Scientist: The target is the IclR-ED domain-containing protein from Agrobacterium rosae: MWSTGLPSRSTGPAIIHQVKAFYIRTEGNHLCVVRSRVNRNHSCFVDVGVSVSLSHGGSAASVLQAYSEPDNPLFQDVRENGYSITRGERLRHYASISIPLFDADRTFLGALTISALSVDATNEDFFGFADLLLERFNDPGLRRGLSSGFQD

The starting antibody Fv, numbered sequentially along each chain, is: VH: QVQLVQSGAEVKETGESLNISCKVSGNPFSFFWYSWVRQMPGNGLEWMGRIHPLDSEINYRPSFQGHVTISADKSTSTAYLQWRSLKASDTAMYYCARGMVAVYGPGRYGIGFNIWGQGTMVTVSS VL: EIVMTQSPLTLPVTPGAPASISCRSSQSLLHSNGLNFLDWYLQKPGQSPQLLIYLASNRASGVPDRFSGSGSGTDFTLKISRVEAEDVGVYYCMQSLGGADFGQGTRLEIK

Predicted starting complex, target first:
């Protein structure tokens, strides 16, 4: 008999717990404007309305700096890639992908971020998560406001 | 890192159909515009059109409208260029390319093609 | 559809000398957000095109600082401060304001 090292959901696709958020830049900080509901066991995530220094790193900080400091060479790769994935930069056991959002006038709005435990999600998983989240924002019935795209 | 890997060279006859592909890896597929660029032998670069895979928004250069079909498959992260009936004048190198910036919302735009496929040579003989 | 016109079409250059390529567009490429949607590409013999300059003046990652772009509206210039042997190829300007349109290309040659 074998004990399984697999997730508890043995009959379907693995469920990866995700935290989705939208951040804007306020001077040297990033501010969480909207966040998906968080399991109480994940209480270490930044709450809506809380501001955290950009110096702590992470994918959201990278995107915010890349698209608000267009001349800063440290973030050239982020601008060319069009996203940032970081692992363990802000929170040791967590990874995230962040992508920039722009308005109709091509003005930078902020960073759309998906976080998960680093061991649970590959880079390919994050690409899929980002694609699915973007589909929620593009749905005609859900085009209003950022919060409608965070409902799972 | 981000790669655009195109299908192999094709030798075809006039009137045959063709579907060439551009497999994308290393980025969120639906986030970016993907373009097709033609280069006829001895000639310059010619933009044919582009697709945004999120909602399959497609823009064609008018001279290619109705002559080729651009499409994408989100499940395989692949963009396609298709002909229903090839002409000898379709003999060319075909590149796929990705833009640098993707945007959500009505103001979609790309800046610069910073990632290019290796090209697919299509030879159409009579 | 924006007509992109490059000058010259062929540019023979002595190694180490400067080079300059002009690109003119039939319509302004200056967007209301203040950005000029003009890119420059180099296609070396036998290779895919590579991005050199985007938004008129921004050097792409890995592009040597001897390359620079300037201009606004309808008139743009690519400069190479000192031409090297590896710079041989065809240079294209491209508008990216709506769809894309390439210039005819400028073939840079070592004389």
């Amino acid at each position: 008999m074998w004990s399984t090292g697999l997730p508890s959901r043995s009959t379907g696709p693995a469920i990866i717990h995700q935290v989705k958020a939208f951040y804007i830049r306020t001077e040297g900080n990033h501010l969480c404007v909207v966040r998906s509901r968080v399991n109480r066991n994940h209480s270490c995530f930044v709450d809506v309305g809380v501001s955290v220094s950009l110096s702590h790193g992470g994918s959201a900080a990278s995107v915010l700096q890349a698209y608000s400091e267009p001349d800063n060479p440290l973030f050239q790769d982020v601008r060319e890639n069009g996203y940032s994935i970081t692992r363990g930069e802000r929170l040791r056991h967590y990874a995230s992908i962040s992508i920039p959002l722009f308005d109709a006038d091509r003005t930078f709005l902020g960073a759309l971020t998906i976080s998960a435990l680093s061991v649970d999600a590959t880079n390919e998983d994050f690409f899929g998560f980002a694609d699915l989240l973007l589909e929620r924002f593009n749905d005609p019935g859900l085009r209003r406001g950022l919060s409608s795209g965070f409902q799972d | 890192q981000v790669q655009l890997v195109q299908s192999g060279a094709e030798v075809k006859e006039t009137g045959e159909s063709l579907n060439i592909s551009c497999k994308v890896s290393g980025n969120p597929f639906s986030f970016f515009w993907y373009s097709w660029v033609r280069q006829m032998p001895g000639n310059g670069l010619e933009w044919m059109g582009r697709i945004h895979p999120l909602d399959s928004e497609i823009n064609y250069r008018p001279s290619f409208q109705g002559h080729v079909t651009i499409s994408a498959d989100k499940s395989t992260s692949t963009a396609y260029l298709q002909w229903r009936s090839l002409k000898a004048s379709d003999t060319a190198m075909y590149y796929c390319a990705r833009g640098m910036v993707a945007v959500y919302g009505p103001g979609r735009y790309g800046i610069g093609f910073n990632i290019w496929g290796q090209g697919t040579m299509v030879t159409v003989s009579s | 559809e924006i007509v992109m016109t490059q000058s010259p079409l062929t540019l023979p250059v002595t190694p180490g000398a400067p080079a300059s390529i002009s690109c003119r567009s039939s319509q302004s490429l200056l967007h209301s957000n203040g950005l000029n949607f003009l890119d420059w590409y180099l296609q070396k013999p036998g290779q895919s095109p590579q991005l050199l300059i985007y938004l008129a003046s921004n050097r792409a990652s890995g592009v040597p600082d001897r390359f620079s772009g300037s201009g606004s509206g309808t008139d743009f210039t690519l400069k190479i401060s000192r031409v090297e042997a590896e710079d041989v190829g065809v240079y294209y300007c491209m508008q990216s304001l709506g769809g894309a349109d390439f210039g005819q290309g400028t073939r840079l040659e070592i004389k």

Colleague: All structures and binding effects here are computed, not measured.

Scientist: The first mutant combines VH Tyr109 to Gln, VL Leu35 to Tyr and VL Gly98 to Ser. Is it a stronger binder than the start, or a weaker one?

Colleague: A stronger one, as predicted, and it becomes the parent. VH Gln109 only grazes target Arg106, which the tyrosine lay against. VL Tyr35 now brushes target Pro70, while VL Ser98 makes no lasting contact. The pose shifts: VH Tyr104 leaves target Leu101, Leu134 and its hydrogen bond to Phe137 for Pro70, and VH Phe32 gains target Asn81. No single replacement can take the credit.

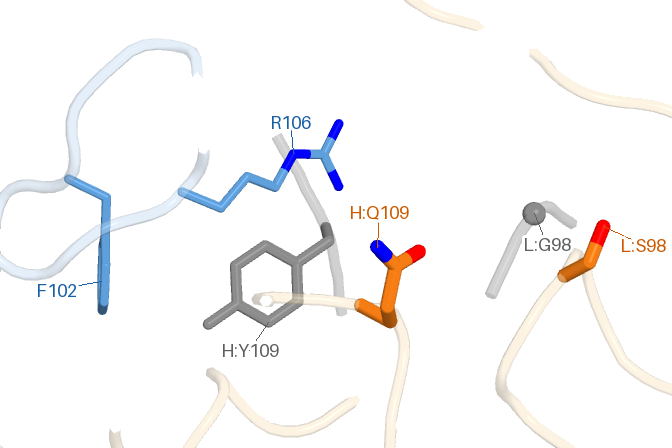
VH Tyr109 to Gln and VL Gly98 to Ser, with old side chains gray, new ones orange, and target Phe102 and Arg106 blue. Only one of the repeated predictions is pictured each time, with dashes for its possible hydrogen bonds; the text goes by what most predictions agree on, which may be fewer bonds.

Scientist: Assume we introduce VL Leu97 to Tyr. Is binding predicted to drop?

Colleague: No, it's predicted to stay about level, and the parent stands. Neither side chain holds a contact with the target, so the ring presumably has nothing to add.

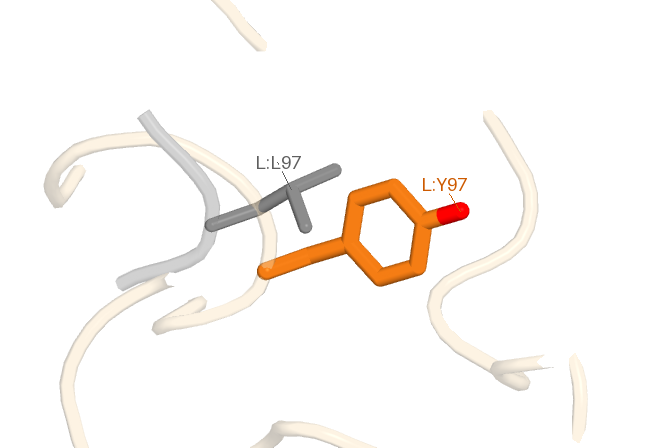
VL Leu97 to Tyr, with no target residue near enough to draw.

Scientist: Is the interaction likely to be reinforced by VH Phe31 to Leu?

Colleague: Yes, the prediction has it reinforced, and this mutant is the new parent. In CDR-H1, phenylalanine rests against target Ile99, Pro100 and Leu134. Leucine keeps Ile99 and Leu134, and elsewhere VL Tyr54 settles against target Glu80. A smaller, branched side chain may fit this hydrophobic patch more comfortably.

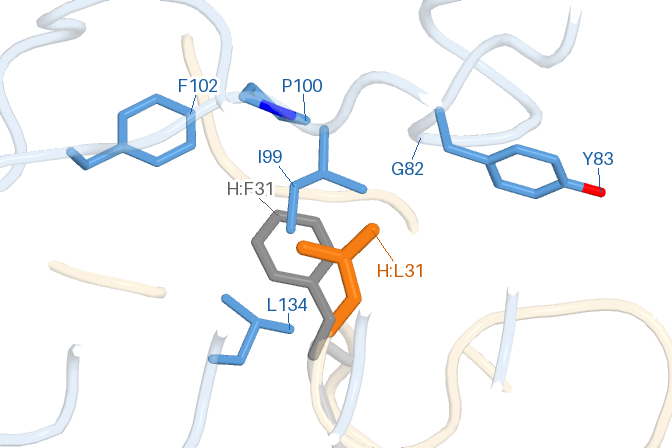
VH Phe31 to Leu, with target Ile99, Pro100 and Leu134.

Scientist: True or false: VH Leu31 to Asn, VL Tyr54 to Pro and VL Arg59 to Lys would together cost some binding.

Colleague: True, and the predicted loss is large. VH Asn31 keeps target Leu134 but loses Ile99. VL Pro54 gives up the tyrosine's hydrogen bond and packing with target Glu80, and VL Lys59 loses a backbone hydrogen bond to target Gln76. A polar amide probably suits the hydrophobic patch poorly, though any of the three could contribute.

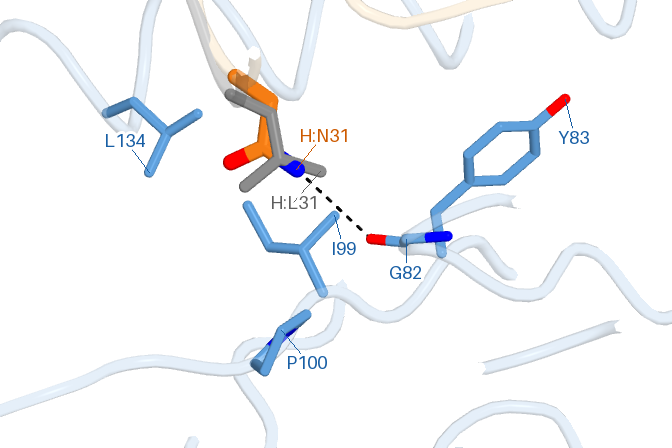
VH Leu31 to Asn, with target Ile99 and Leu134.

Scientist: Does a mutant with VH Phe32 to Leu, VH Met100 to Tyr and VL Ser61 to Lys outperform the parent?

Colleague: No, it's predicted to underperform badly. VH Leu32 merely skims target Asn81, where the ring covered both Asn81 and Gly82. VH Tyr100 still meets target Glu80. VL Lys61 trades serine's side-chain hydrogen bonds to target Asp77 and Glu80 for packing and a salt bridge with Asp77, and VL Tyr54 loses its bond to Glu80. The new charge pair apparently cannot offset the combined changes.

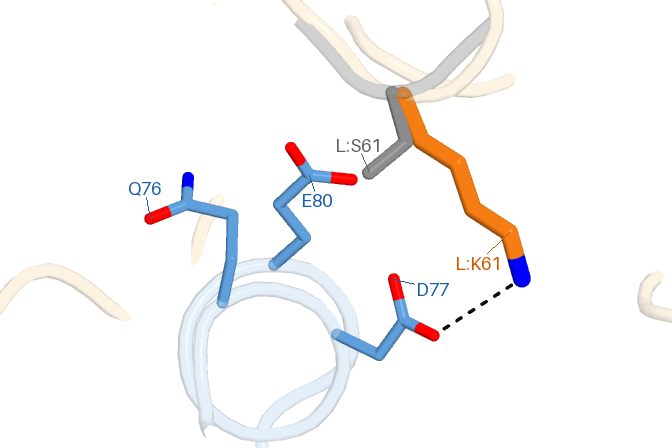
VL Ser61 to Lys, with target Gln76, Asp77 and Glu80.

Scientist: Which better describes VH Met100 to Phe: stronger than the parent, or weaker?

Colleague: Neither; modelled binding is about equal, so methionine stays. Both side chains lean on target Glu80 from CDR-H3. VH Ala102 gains packing with target Phe102 while VL Tyr54 loses it with Glu80, perhaps an even exchange.

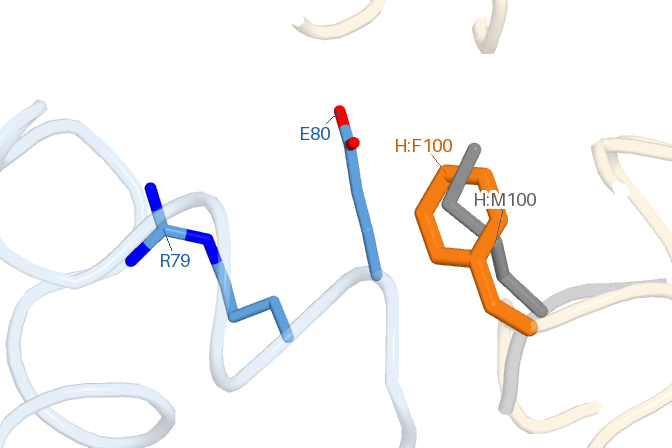
VH Met100 to Phe, with target Arg79 and Glu80.

Scientist: Suppose we introduce VH Arg98 to Tyr, VH Gly107 to Ala and VL Arg59 to Thr. Is binding predicted to drop?

Colleague: Yes, it's predicted to drop sharply. VH Arg98 donates a hydrogen bond to the backbone of target Glu80, whereas tyrosine hardly reaches Glu80 or Asn81. VH position 107 still has no stable contact, and VL Thr59 preserves the backbone bond to target Gln76. That makes VH Tyr98 the main suspect, although its effect isn't isolated.

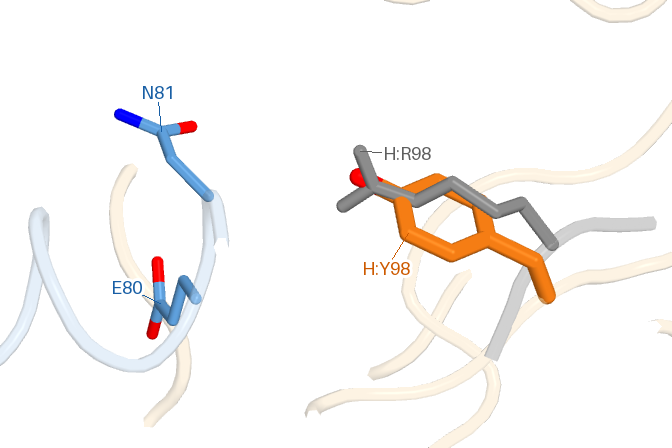
VH Arg98 to Tyr, with target Glu80 and Asn81.

Scientist: Is VH Pro28 to Ile likely to reinforce the interaction?

Colleague: No, it's expected to undermine it. Isoleucine keeps proline's contacts with target Tyr83, Phe127 and Ala130 and adds Asp131. Other contacts appear too, but VH Gly26 loses its backbone bond to target Tyr83, and VH Phe32 comes off target Gly82. Proline's rigid ring may hold CDR-H1 in a shape that matters more than extra contacts.

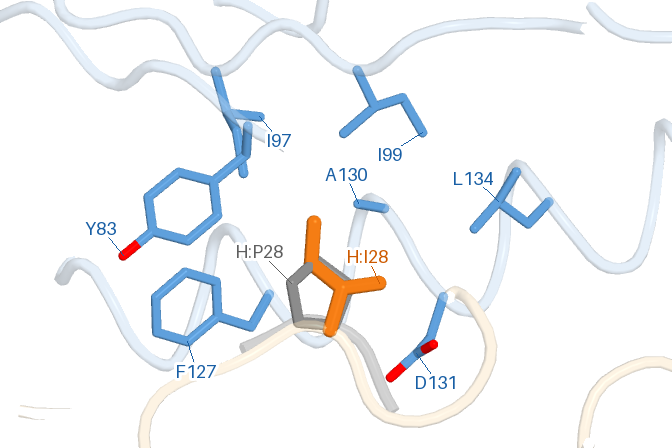
VH Pro28 to Ile, with target Tyr83, Phe127, Ala130 and Asp131.

Scientist: True or false: combining Pro28 to Ser, Met100 to Lys and Ala102 to Ser, all in VH, would cost binding.

Colleague: True, a great deal is predicted to be lost. In the parent, the proline sits against target Tyr83, Phe127 and Ala130, the methionine meets Glu80, and the alanine brushes Phe102. The mutant can't be placed reliably on the target, so there are no new contacts to explain the loss.

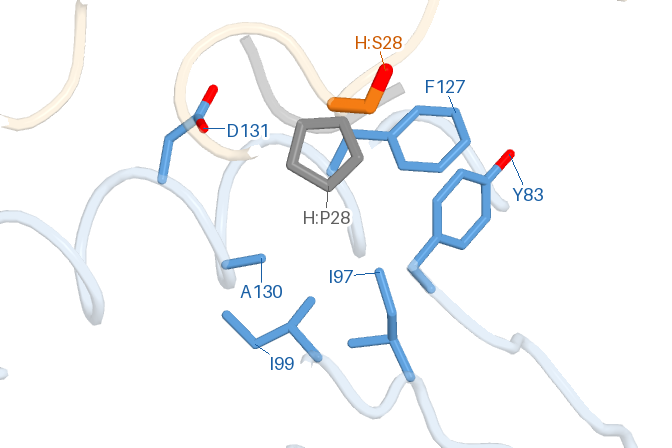
VH Pro28 to Ser, overlaid on the parent's pose, with target Tyr83, Phe127 and Ala130.

Scientist: Does the VH Ile111 to Tyr mutant outperform the parent?

Colleague: No, they're predicted to perform alike, and isoleucine is kept. Neither residue engages the target consistently from this CDR-H3 position. VL Tyr54 picks up a hydrogen bond to target Gln76, without evident benefit.

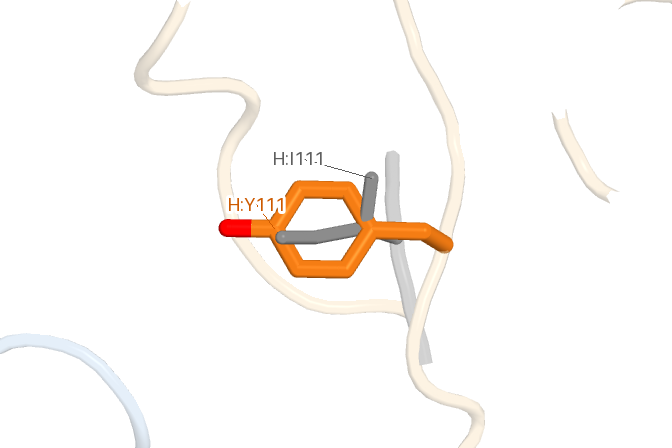
VH Ile111 to Tyr, with no target residue close enough to show.

Scientist: Would VH Asp55 to Gln make a stronger binder or a weaker one?

Colleague: A much weaker one, by prediction. Both residues only graze target Asn138 from CDR-H2, so the contacts don't explain it. Target Arg143 is nearby and might favor aspartate's negative charge, but that is conjecture.

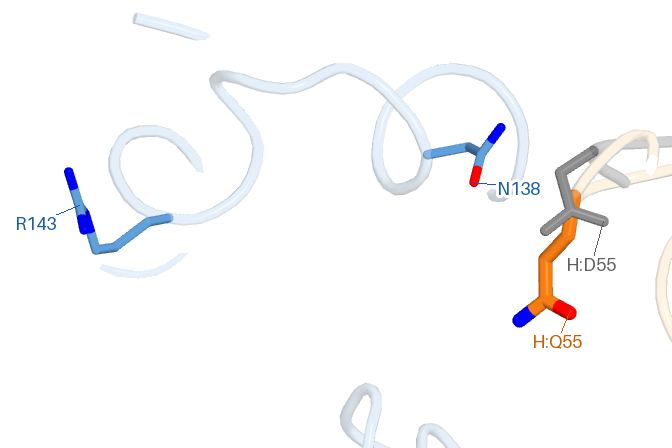
VH Asp55 to Gln, with target Asn138 and Arg143.

Scientist: Take VH Phe29 to His. Is binding predicted to fall?

Colleague: Yes, it's predicted to fall steeply. The backbone hydrogen bond to target Asp131 survives, and VH Ser30 adds a bond there, but VL Tyr54 loses its hold on target Glu80. The local contacts offer no explanation; the more hydrophobic phenyl ring may support CDR-H1 from within.

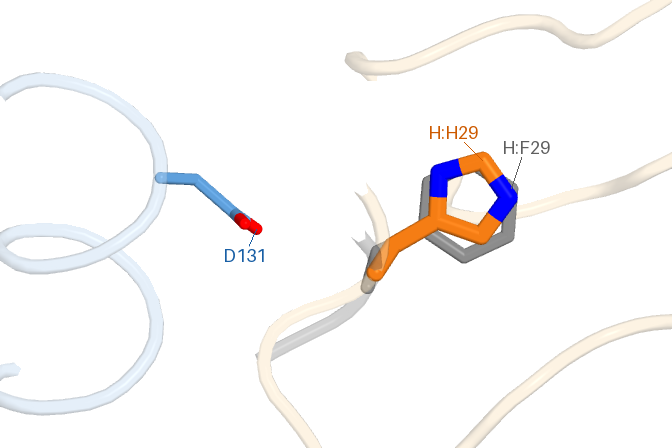
VH Phe29 to His, with target Asp131.

Scientist: Are Leu31 to Phe, Ala102 to Ser and Val103 to Thr, all in VH, likely to reinforce the interaction?

Colleague: No, the computed interaction is weaker. VH Phe31 keeps target Leu134 but swaps Ile99 for Pro100. VH Ser102 loses a faint contact with target Phe102, while VH Thr103 presses closer to target Tyr67 and Phe102. VL Tyr54 again lets go of target Glu80. Restoring phenylalanine undoes an earlier gain, so it plausibly contributes.

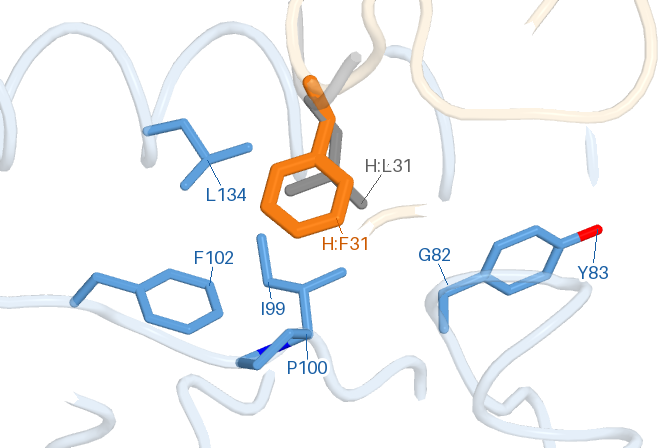
VH Leu31 to Phe, with target Ile99, Pro100 and Leu134.

Scientist: True or false: VH Pro28 to Tyr would cost the antibody some binding.

Colleague: True, with a large predicted loss. Proline fits against target Tyr83, Phe127 and Ala130, but with tyrosine no trustworthy pose emerges. Bulk may be a problem, though lost loop rigidity would fit the isoleucine and serine mutants as well.

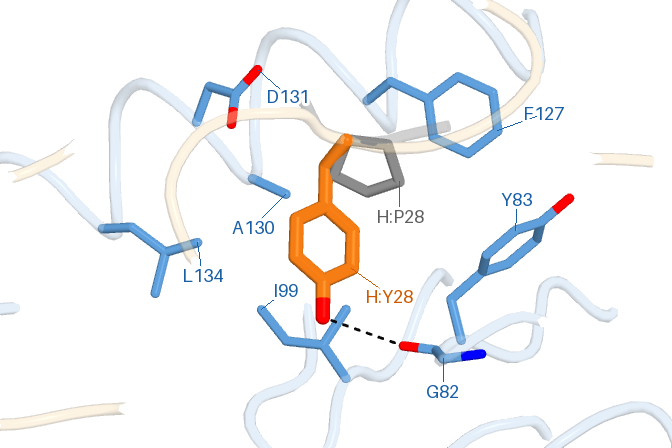
VH Pro28 to Tyr, with target Tyr83, Phe127 and Ala130.

Scientist: Which design comes out best overall?

Colleague: The one carrying VH Phe31 to Leu, VH Tyr109 to Gln, VL Leu35 to Tyr and VL Gly98 to Ser: VH: QVQLVQSGAEVKETGESLNISCKVSGNPFSLFWYSWVRQMPGNGLEWMGRIHPLDSEINYRPSFQGHVTISADKSTSTAYLQWRSLKASDTAMYYCARGMVAVYGPGRQGIGFNIWGQGTMVTVSS VL: EIVMTQSPLTLPVTPGAPASISCRSSQSLLHSNGYNFLDWYLQKPGQSPQLLIYLASNRASGVPDRFSGSGSGTDFTLKISRVEAEDVGVYYCMQSLSGADFGQGTRLEIK

It's predicted to bind far better than the start, with moderate confidence in the modelled interface.

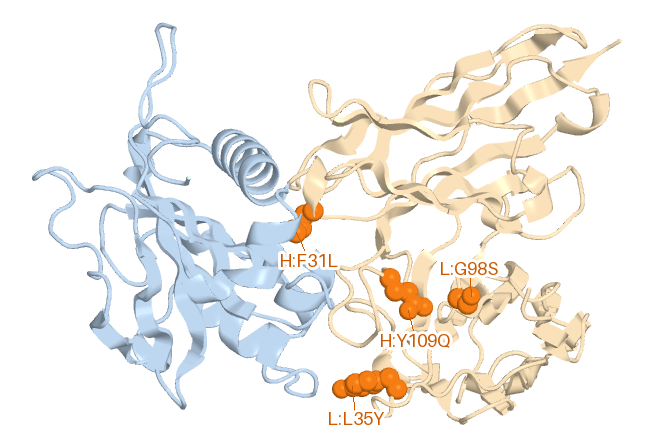
The final complex, with the target pale blue, the binder pale orange, and side chains that differ from the start as orange spheres.

Scientist: So what does this target want from a binder?

Colleague: The predictions favor a hydrophobic CDR-H1: VH Pro28 against target Tyr83, Phe127 and Ala130, leucine at VH position 31 against target Ile99 and Leu134, and probably an aromatic VH Phe32 over target Asn81 and Gly82. Around target Glu80, they favor hydrogen bonds from VH Arg98, VL Tyr54 and VL Ser61, though these were replaced only in combinations. Methionine or phenylalanine serves at VH position 100. VH Leu54 packing and a VH Lys74 salt bridge also engage target Glu135, but remain untested.

The predictions discourage replacing VH Pro28, Phe29 or Asp55, or stripping hydrogen bonds from target Glu80. They show no gain from tyrosine at VL position 97 or VH position 111, where it finds nothing on the target to hold.